The target was the bacterial mRNA interferase YafQ: MLRPVYTNQFKKDFKKAIRRGMKEEKLVNVISMLCRGETLPEANRDHKLVNSRNYRNVRECHIEPDWLLIYQIRESELVLELFRTGTHSELF

The starting antibody Fv, with each chain numbered sequentially: VH: QVQLVQSGAEVKKPGASVKVSCKASGYTFTNYYINWVRQAPGQGLEWMGDIEAYSGNTQYDKKFQGRVTMTRDTSISTAYMELSRLRSDDTAVYYCARGWYLTGKLLGMDVWGQGTTVTVSS VL: DIQMTQSPSFLSASVGDRVTITCRASQGIEINLAWYQQKPEKAPKRLIYAADILSSGVPSRFSGSGSGTEFTLTISSLQPEDFATYYCQQSFDTSATFGQGTKLEIK

The predicted pose of the binder on its target:
């Protein structure tokens, strides 16, 4: 299983999302699938971000249509890094 | 709709063992932890340990290490706590409670079972 | 181990009063603090998590604040159904440590 890590910004994002009424269980379900290395369902629209400047993959998926999770898998370290979560307008 | 339903009350003699069950419903069992917390009569809450439902990995409070075993059966979404070599001061209500292992540092224990009274008397 | 100390241990108050319960951690725990209410013969109920997020279905008279080592639970206008024991719990490290509890009695 990948080991999840998250930033201070992700914690702030998470609190903001919950206060807005986001159901945390939906985020739990997606993160749990990613930690297990499972392929996300089509509905989560998982894809690479095209404008990443890192030599590592940065990906985006949809918890809901306007609820995004920005993450990276560091395969050599077996780490799932959680960068951001929130609406498209908040993150871009 | 999210529920944890525990097995019924138990009366045990010193030296025996007790196994309490905790059946989960209304959510994806394998995405969460199950904590076990006990409360002696008139006392506060005491964390005993937890189990990751997906892997079966456990951690136990040092006070219970060697006497407690936590297991689960993912096919029936059920967690178990077994406490051996019971003493009279193990008389307590035993609770299971759901936690989230990925952000468990933020959520605490959001759903609790109804509790199982275990009485240890000679 | 992170120790959680609540004050006061007992509190007597009247309906309509503002009540404040404090919880101190022996080391910094950031915002990793939850508050629980327990009524006699009942399982605990989570009131607040992440120091200040109100759980679903909890009346708005309950609020939490604090970060680091010092946290408060406030009941803005005490109701008869609020008589209970209140616990804080840190979730910063891998163990879950509860405060010793605060028993709130209604006059």
């Amino acid at each position: 299983m990948l080991r999840p890590v998250y930033t201070n910004q992700f914690k702030k994002d998470f609190k903001k999302a919950i206060r807005r009424g986001m159901k945390e269980e939906k985020l739990v379900n997606v993160i749990s699938m990613l930690c297990r290395g499972e392929t996300l369902p089509e509905a989560n629209r998982d894809h690479k971000l095209v404008n990443s400047r890192n030599y590592r993959n940065v990906r985006e998926c949809h918890i809901e249509p306007d609820w995004l999770l920005i993450y990276q898998i560091r395969e050599s370290e077996l780490v799932l890094e959680l960068f951001r979560t929130g609406t498209h307008s908040e993150l871009f | 709709q999210v529920q944890l339903v525990q097995s019924g009350a138990e009366v045990k003699k010193p030296g025996a063992s007790v196994k309490v069950s905790c059946k989960a419903s209304g959510y994806t069992f394998t995405n969460y932890y199950i904590n076990w917390v006990r409360q002696a009569p008139g006392q506060g809450l005491e964390w005993m340990g937890d189990i990751e439902a997906y892997s079966g990995n456990t951690q136990y409070d040092k006070k219970f290490q060697g006497r407690v075993t936590m297991t689960r059966d993912t096919s029936i979404s059920t967690a178990y706590m077994e406490l051996s070599r019971l003493r009279s001061d193990d008389t307590a209500v035993y609770y299971c409670a759901r936690g989230w292992y990925l952000t468990g540092k933020l959520l605490g224990m959001d759903v609790w079972g109804q509790g199982t009274t275990v009485t240890v008397s000679s | 181990d992170i120790q959680m100390t609540q004050s006061p241990s007992f509190l007597s108050a009247s309906v309509g009063d503002r009540v404040t319960i404090t919880c101190r951690a022996s080391q910094g725990i950031e915002i990793n603090l939850a508050w629980y209410q327990q009524k006699p013969e009942k399982a605990p109920k989570r009131l607040i998590y992440a120091a200040d997020i109100l759980s679903s279905g909890v009346p708005s008279r309950f609020s939490g604040s604090g970060s680091g080592t010092e946290f408060t639970l406030t009941i803005s206008s005490l109701q008869p159904e609020d008589f209970a024991t209140y616990y804080c719990q840190q979730s910063f490290d891998t163990s879950a440590t509860f405060g010793q509890g605060t028993k709130l009695e209604i006059k």

All structures and binding outcomes here were predicted by a model, not measured in an experiment.

## Step 1: VH 98 and VL 49

With VH R98Y and VL Y49T in place, binding was expected to decrease relative to the parent, here the starting Fv. VH Arg98 had grazed target Glu25, and VL Tyr49 had brushed target Ile18 and Glu24. Neither replacement held a steady contact, and VH Tyr32 and Trp100 lost their packing on target Glu25 and Ile31, respectively. Removing a positive charge near glutamates and shortening an aromatic side chain may both have contributed.

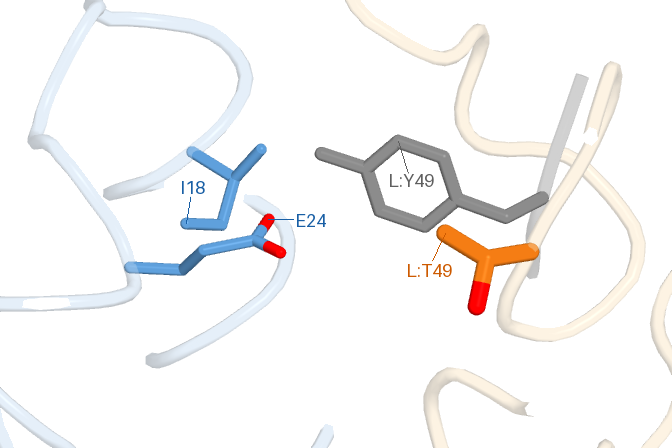
VL Y49T near target Ile18 and Glu24, with the old side chain gray, the new one orange and target residues blue. Throughout, dashed lines are the polar contacts of just the one model drawn; a bond that most other predictions lack is treated as absent in the text.

## Step 2: VH 31 and 100

After VH N31T/W100L, the Fv showed a predicted loss in affinity against the parent. VH Asn31 had hydrogen-bonded to target Asn29 and Arg36; threonine kept only the packing on Ser32. VH Trp100 had covered target Val28 and Ile31, whereas the smaller leucine reached only Val28. New contacts elsewhere, including a backbone hydrogen bond from VH Gly104 to target Tyr6, did not compensate.

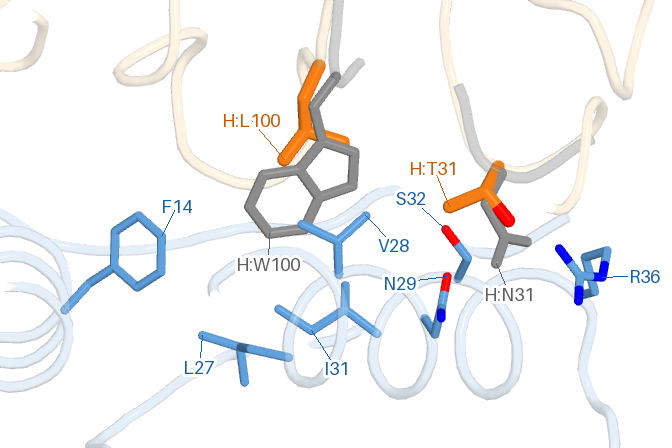
VH N31T/W100L with target Val28, Asn29, Ile31, Ser32 and Arg36.

## Step 3: VH 31

VH N31E came next: modelled binding deteriorated versus the parent. Glutamate still hydrogen-bonded to target Asn29 and lay against Ser32, but the bond to Arg36 disappeared, and no salt bridge replaced it despite the opposite charges. As threonine had also lost that bond, the short amide of asparagine seemed to fit this site better.

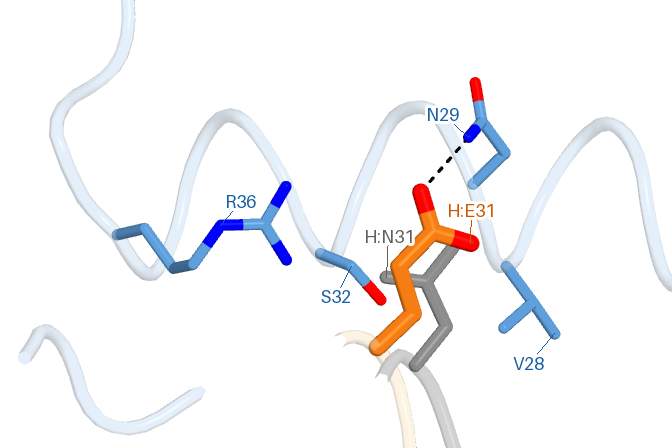
VH N31E with target Val28, Asn29, Ser32 and Arg36.

## Step 4: VH 54 and 102

Once VH Y54E/L102A was introduced, binding was expected to fall below the parent's. VH Glu54 still rested on target Met1 and Arg36, though without tyrosine's broad ring. VH Leu102 had packed against target Pro4 and Cys35, and alanine held neither. Reduced nonpolar surface at either position could account for the decline.

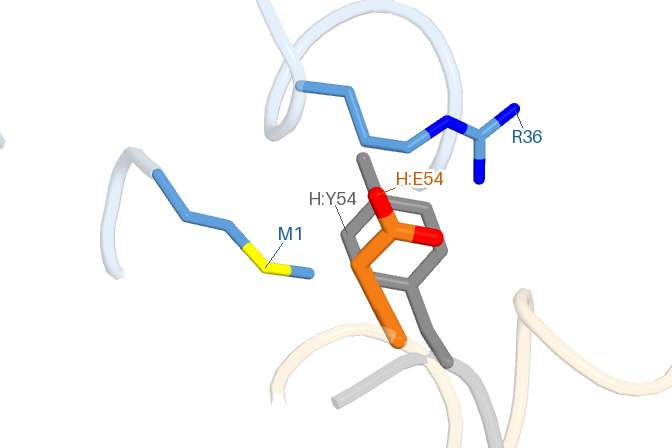
VH Y54E beside target Met1 and Arg36.

## Step 5: VH 110

After VH D110N, predicted affinity was about level with the parent's, and the mutation was not kept. The aspartate had sat close to target Glu24, another negative charge, while the neutral asparagine only skimmed that residue. Removing the apparent repulsion brought no clear benefit, suggesting that it had cost little.

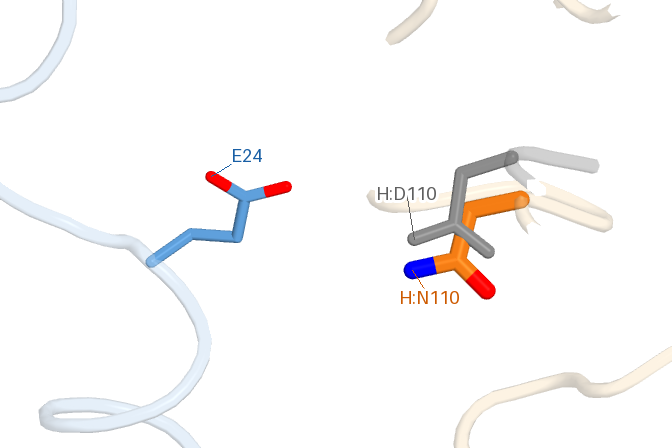
VH D110N beside target Glu24.

## Step 6: VH 103

VH T103D followed: computed binding improved greatly, and this variant became the parent. Threonine at this CDR-H3 position had made no lasting contact. Aspartate packed against target Tyr6 and Lys11 and formed a salt bridge with the lysine. The pose also shifted, and VH Leu102 gained contact with target Phe14. The charge pair plausibly anchored the loop against the helix carrying Lys11 and Phe14.

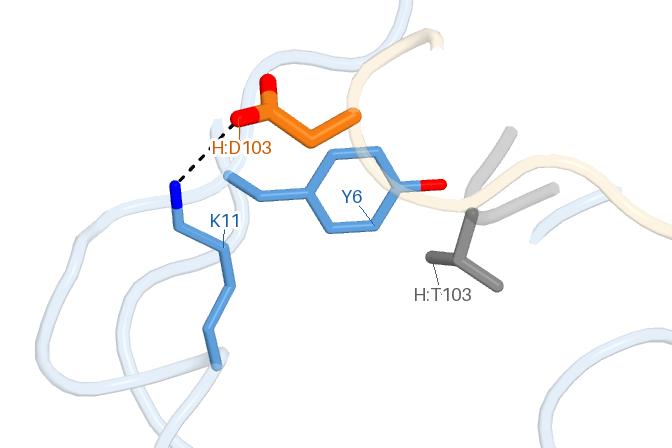
VH T103D with target Tyr6 and Lys11, the old binder laid onto the new pose.

## Step 7: VH 28 and 100

With VH T28Q/W100M, binding was expected to drop far below that of the new parent. VH residue 28 was marginal to the interface both before and after. VH Trp100, however, had spanned target Phe14, Val28 and Ile31, and methionine retained only Val28. A flexible chain probably could not cover this hydrophobic patch as the indole did, although the two mutations were not tested separately.

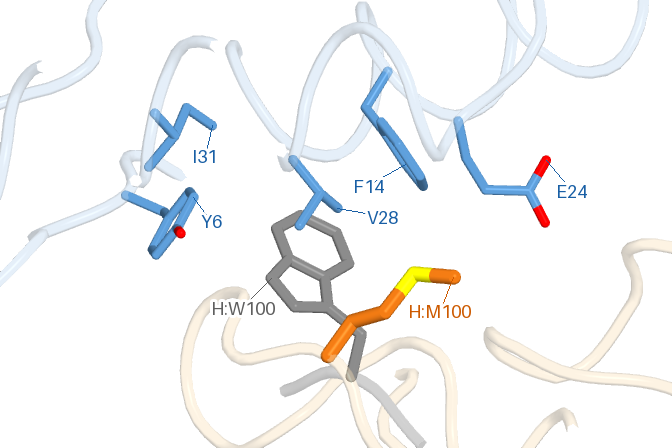
VH W100M among target Tyr6, Phe14, Glu24, Val28 and Ile31.

## Step 8: VH 103 and 110

After VH D103A/D110S, the Fv lost predicted affinity relative to the parent. VH Ala103 still touched target Tyr6 and made a backbone hydrogen bond to it, but the Lys11 salt bridge was gone. VH Trp100 and Leu102 also came away from target Phe14, and VH Ser110 had no stable partner. Since neutralizing VH Asp110 had mattered little earlier, the missing salt bridge was the likelier cause.

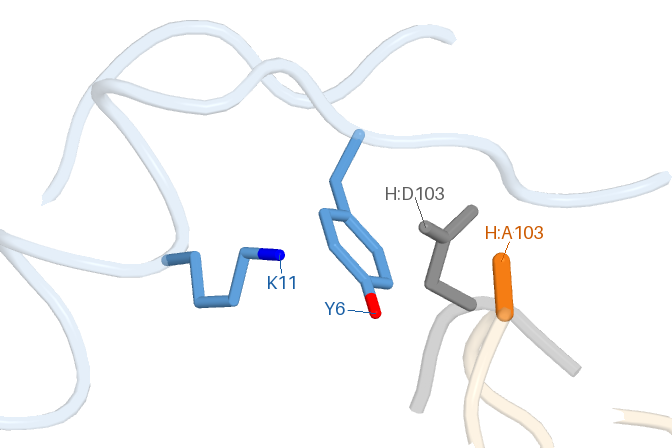
VH D103A beside target Tyr6 and Lys11.

## Step 9: VH 28 and 30

Next was VH T28I/T30I: modelled binding improved over the parent, and both mutations were carried forward. VH Thr30 had made a backbone hydrogen bond to target Arg36, whereas isoleucine packed against that residue, perhaps using the nonpolar stretch of the arginine side chain. VH Ile28 only grazed target Asn29. Position 30 showed the clearer change, but the gain could be assigned only to the pair.

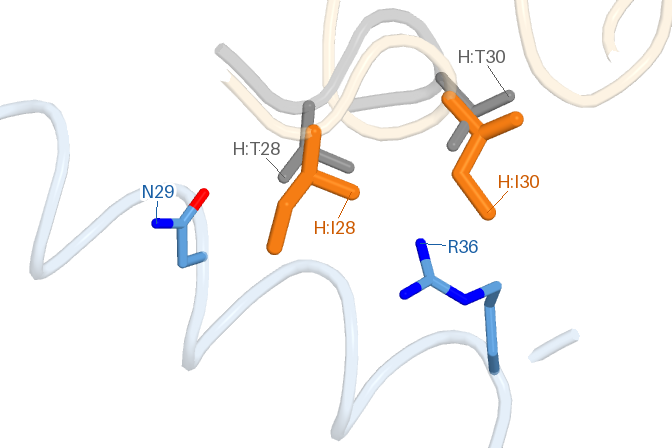
VH T28I/T30I with target Asn29 and Arg36.

## Step 10: VH 27 and 103

Once VH Y27K/D103W was made, binding was expected to decrease sharply from the parent's. VH Trp103 lay against target Tyr6, Lys11 and Phe14 but could not form aspartate's salt bridge. VH Lys27 lost tyrosine's faint contact with target Glu25, and nearby VH Ile30 and Tyr32 lost their packing too. Bulk seemed a poor substitute for charge at position 103, though the loosened CDR-H1 may have mattered as much.

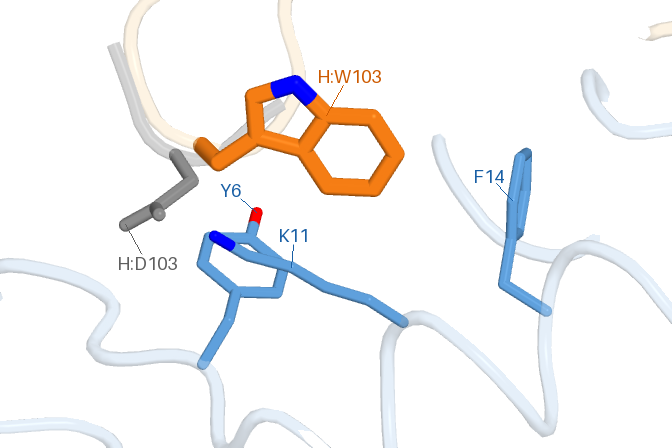
VH D103W with target Tyr6, Lys11 and Phe14.

## Step 11: VH 32 and 100

After VH Y32N/W100F, computed affinity was lower than the parent's. VH Tyr32 had rested on target Glu25 and Val28, while asparagine scarcely reached Val28. VH Phe100 kept target Val28 but gave up Phe14 and Ile31. Leucine, methionine and phenylalanine had thus all covered less than tryptophan, although each came with a second mutation.

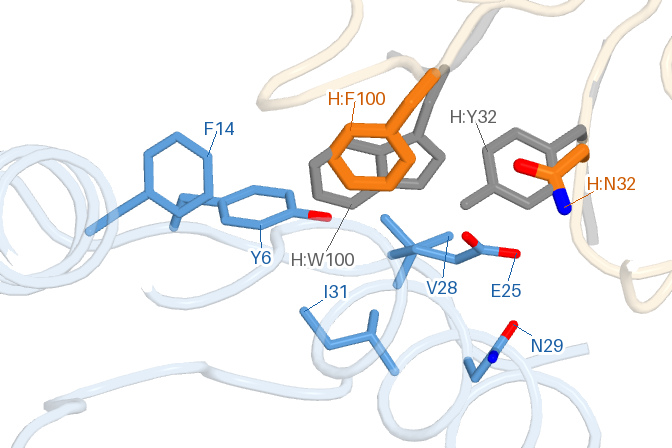
VH Y32N/W100F with target Phe14, Glu25, Val28 and Ile31.

## Step 12: VH 32 and VL 52

VH Y32K was then paired with VL D52Y: predicted binding deteriorated severely versus the parent. The mutations removed the VH ring that lay on target Glu25 and Val28, and the VL carboxylate that bridged target Lys15 and Arg19. The variant could not be placed reliably on the target, so these losses were plausible causes, but its new contacts were unknown.

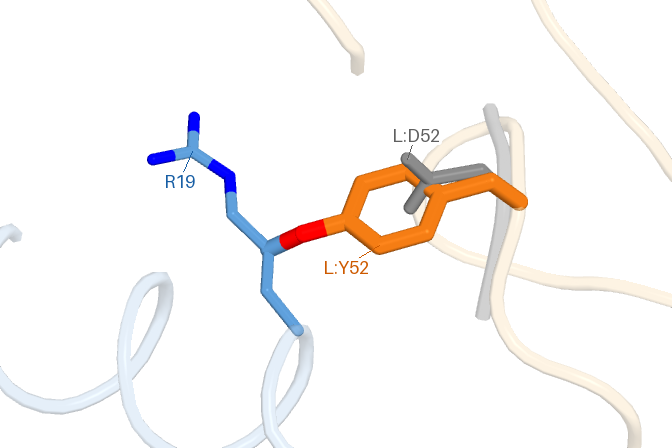
VL D52Y with target Arg19, the old binder superimposed on the new pose.

## Step 13: VH 30 and 54

With VH I30W/Y54S, binding was expected to be much weaker than the parent's. VH Trp30 packed against target Arg36, as isoleucine had. VH Tyr54 had covered target Met1 and Arg36, but serine hardly reached Met1. Together with step 4, this suggested a need for the ring at position 54, though a penalty from the bulky tryptophan could not be excluded.

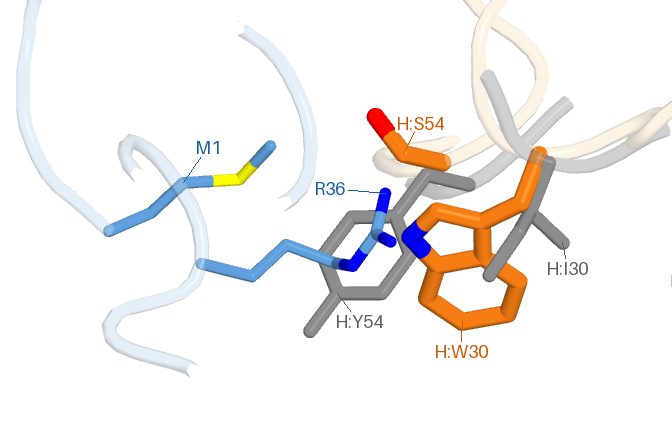
VH I30W/Y54S beside target Met1 and Arg36.

## Step 14: VL 49

After VL Y49N, the Fv showed lower modelled affinity than the parent. This framework tyrosine had been hydrogen-bonding to target Glu24, which the shorter asparagine only brushed. CDR-H3 contacts changed too: VH Trp100 and Leu102 left target Phe14, and VH Asp103 lost its packing on target Lys11, while the loop gained contacts with target Pro4. The tyrosine may therefore have helped position CDR-H3 as well as supplying its own bond.

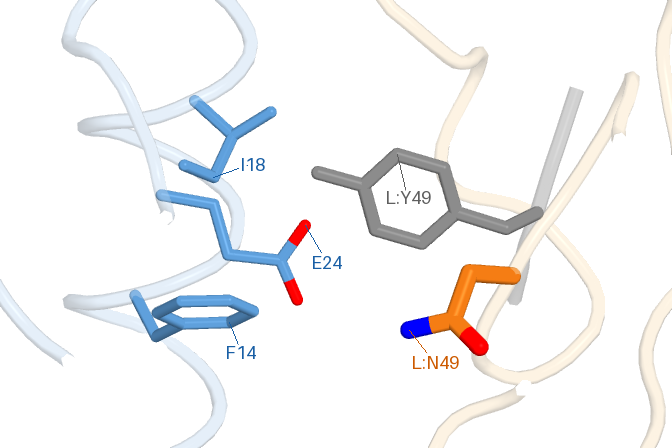
VL Y49N with target Phe14, Ile18 and Glu24.

## Step 15: VH 55 and VL 53

VH S55T was combined with VL I53L: computed binding improved, making this variant the parent. VL Leu53 kept isoleucine's contacts with target Lys15 and Ile18 and added Arg19, and VL Ala50 gained a backbone hydrogen bond to target Lys15. VH Thr55 lightly touched target Met1, where serine had held no contact. Leucine's different branching may have suited the helix surface, but neither mutation was tested alone.

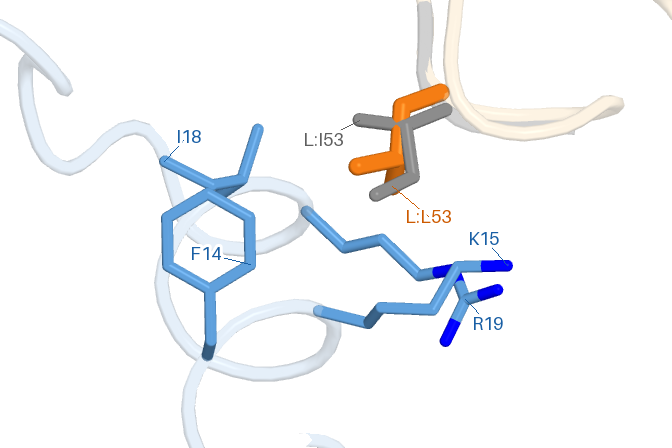
VL I53L with target Phe14, Lys15, Ile18 and Arg19.

## Step 16: VH 31 and VL 52

Once VH N31T and VL D52W were introduced, binding was expected to fall far below the parent's. VH Asn31 had hydrogen-bonded to target Asn29 and Arg36, and VL Asp52 had paired with target Lys15 and Arg19. No trustworthy pose emerged from which to read new contacts. Both variants with an aromatic residue at VL 52 had fared this way, consistent with a need for the acid, though each also altered CDR-H1.

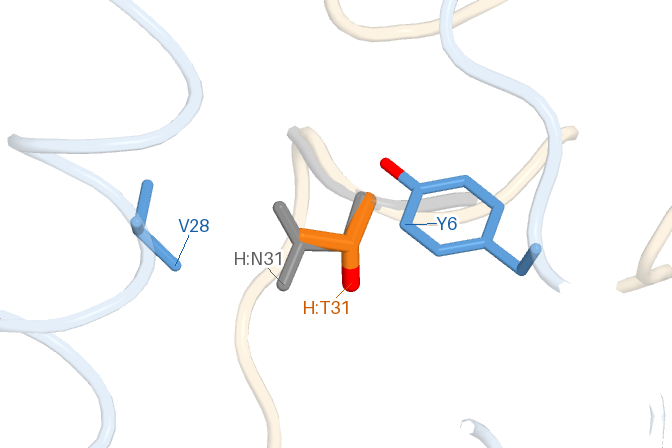
VH N31T with target Tyr6 and Val28, the old binder overlaid on the new pose.

## The resulting Fv

The best design was the variant from step 15, carrying VH T28I/T30I/S55T/T103D and VL I53L. Its predicted binding was far better than that of the starting Fv, and its interface was modelled with confidence.

Its sequence was: VH: QVQLVQSGAEVKKPGASVKVSCKASGYIFINYYINWVRQAPGQGLEWMGDIEAYTGNTQYDKKFQGRVTMTRDTSISTAYMELSRLRSDDTAVYYCARGWYLDGKLLGMDVWGQGTTVTVSS VL: DIQMTQSPSFLSASVGDRVTITCRASQGIEINLAWYQQKPEKAPKRLIYAADLLSSGVPSRFSGSGSGTEFTLTISSLQPEDFATYYCQQSFDTSATFGQGTKLEIK

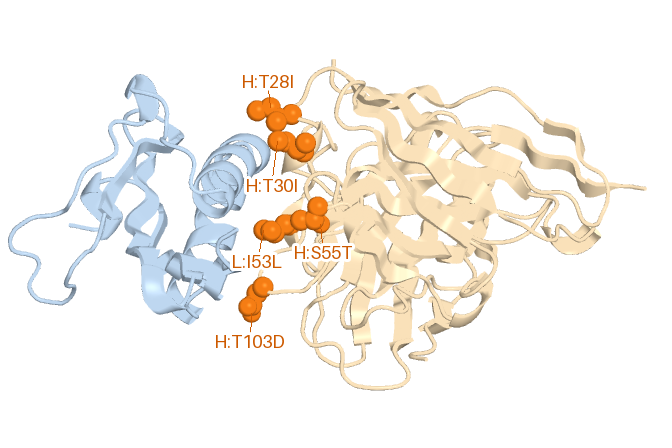
The whole final complex, with YafQ pale blue, the Fv pale orange and side chains that differ from the start as orange spheres.

## What YafQ wanted from a binder

The predictions favored a hydrophobic center flanked by charge pairs. At the center, the large ring of VH Trp100 covered target Phe14, Val28 and Ile31, with VH Leu102 and Leu107 also meeting Phe14. Acidic side chains suited the target's basic helix, with VH Asp103 facing Lys11 and VL Asp52 facing Lys15 and Arg19, while VL Leu53 packed alongside. On the target's acidic side, Glu25 formed a salt bridge with VH Arg98, and Glu24 a hydrogen bond with VL Tyr49.

Along the target's surface from Glu25 to Arg36, the favored combination was an aliphatic side chain at VH 30, a hydrogen-bonding asparagine at VH 31 and tyrosines at VH 32 and 54. The predictions argued against shrinking the interface aromatics, replacing VH Asn31 or trading either bridging acid for bulk, although much of that evidence came from paired mutations.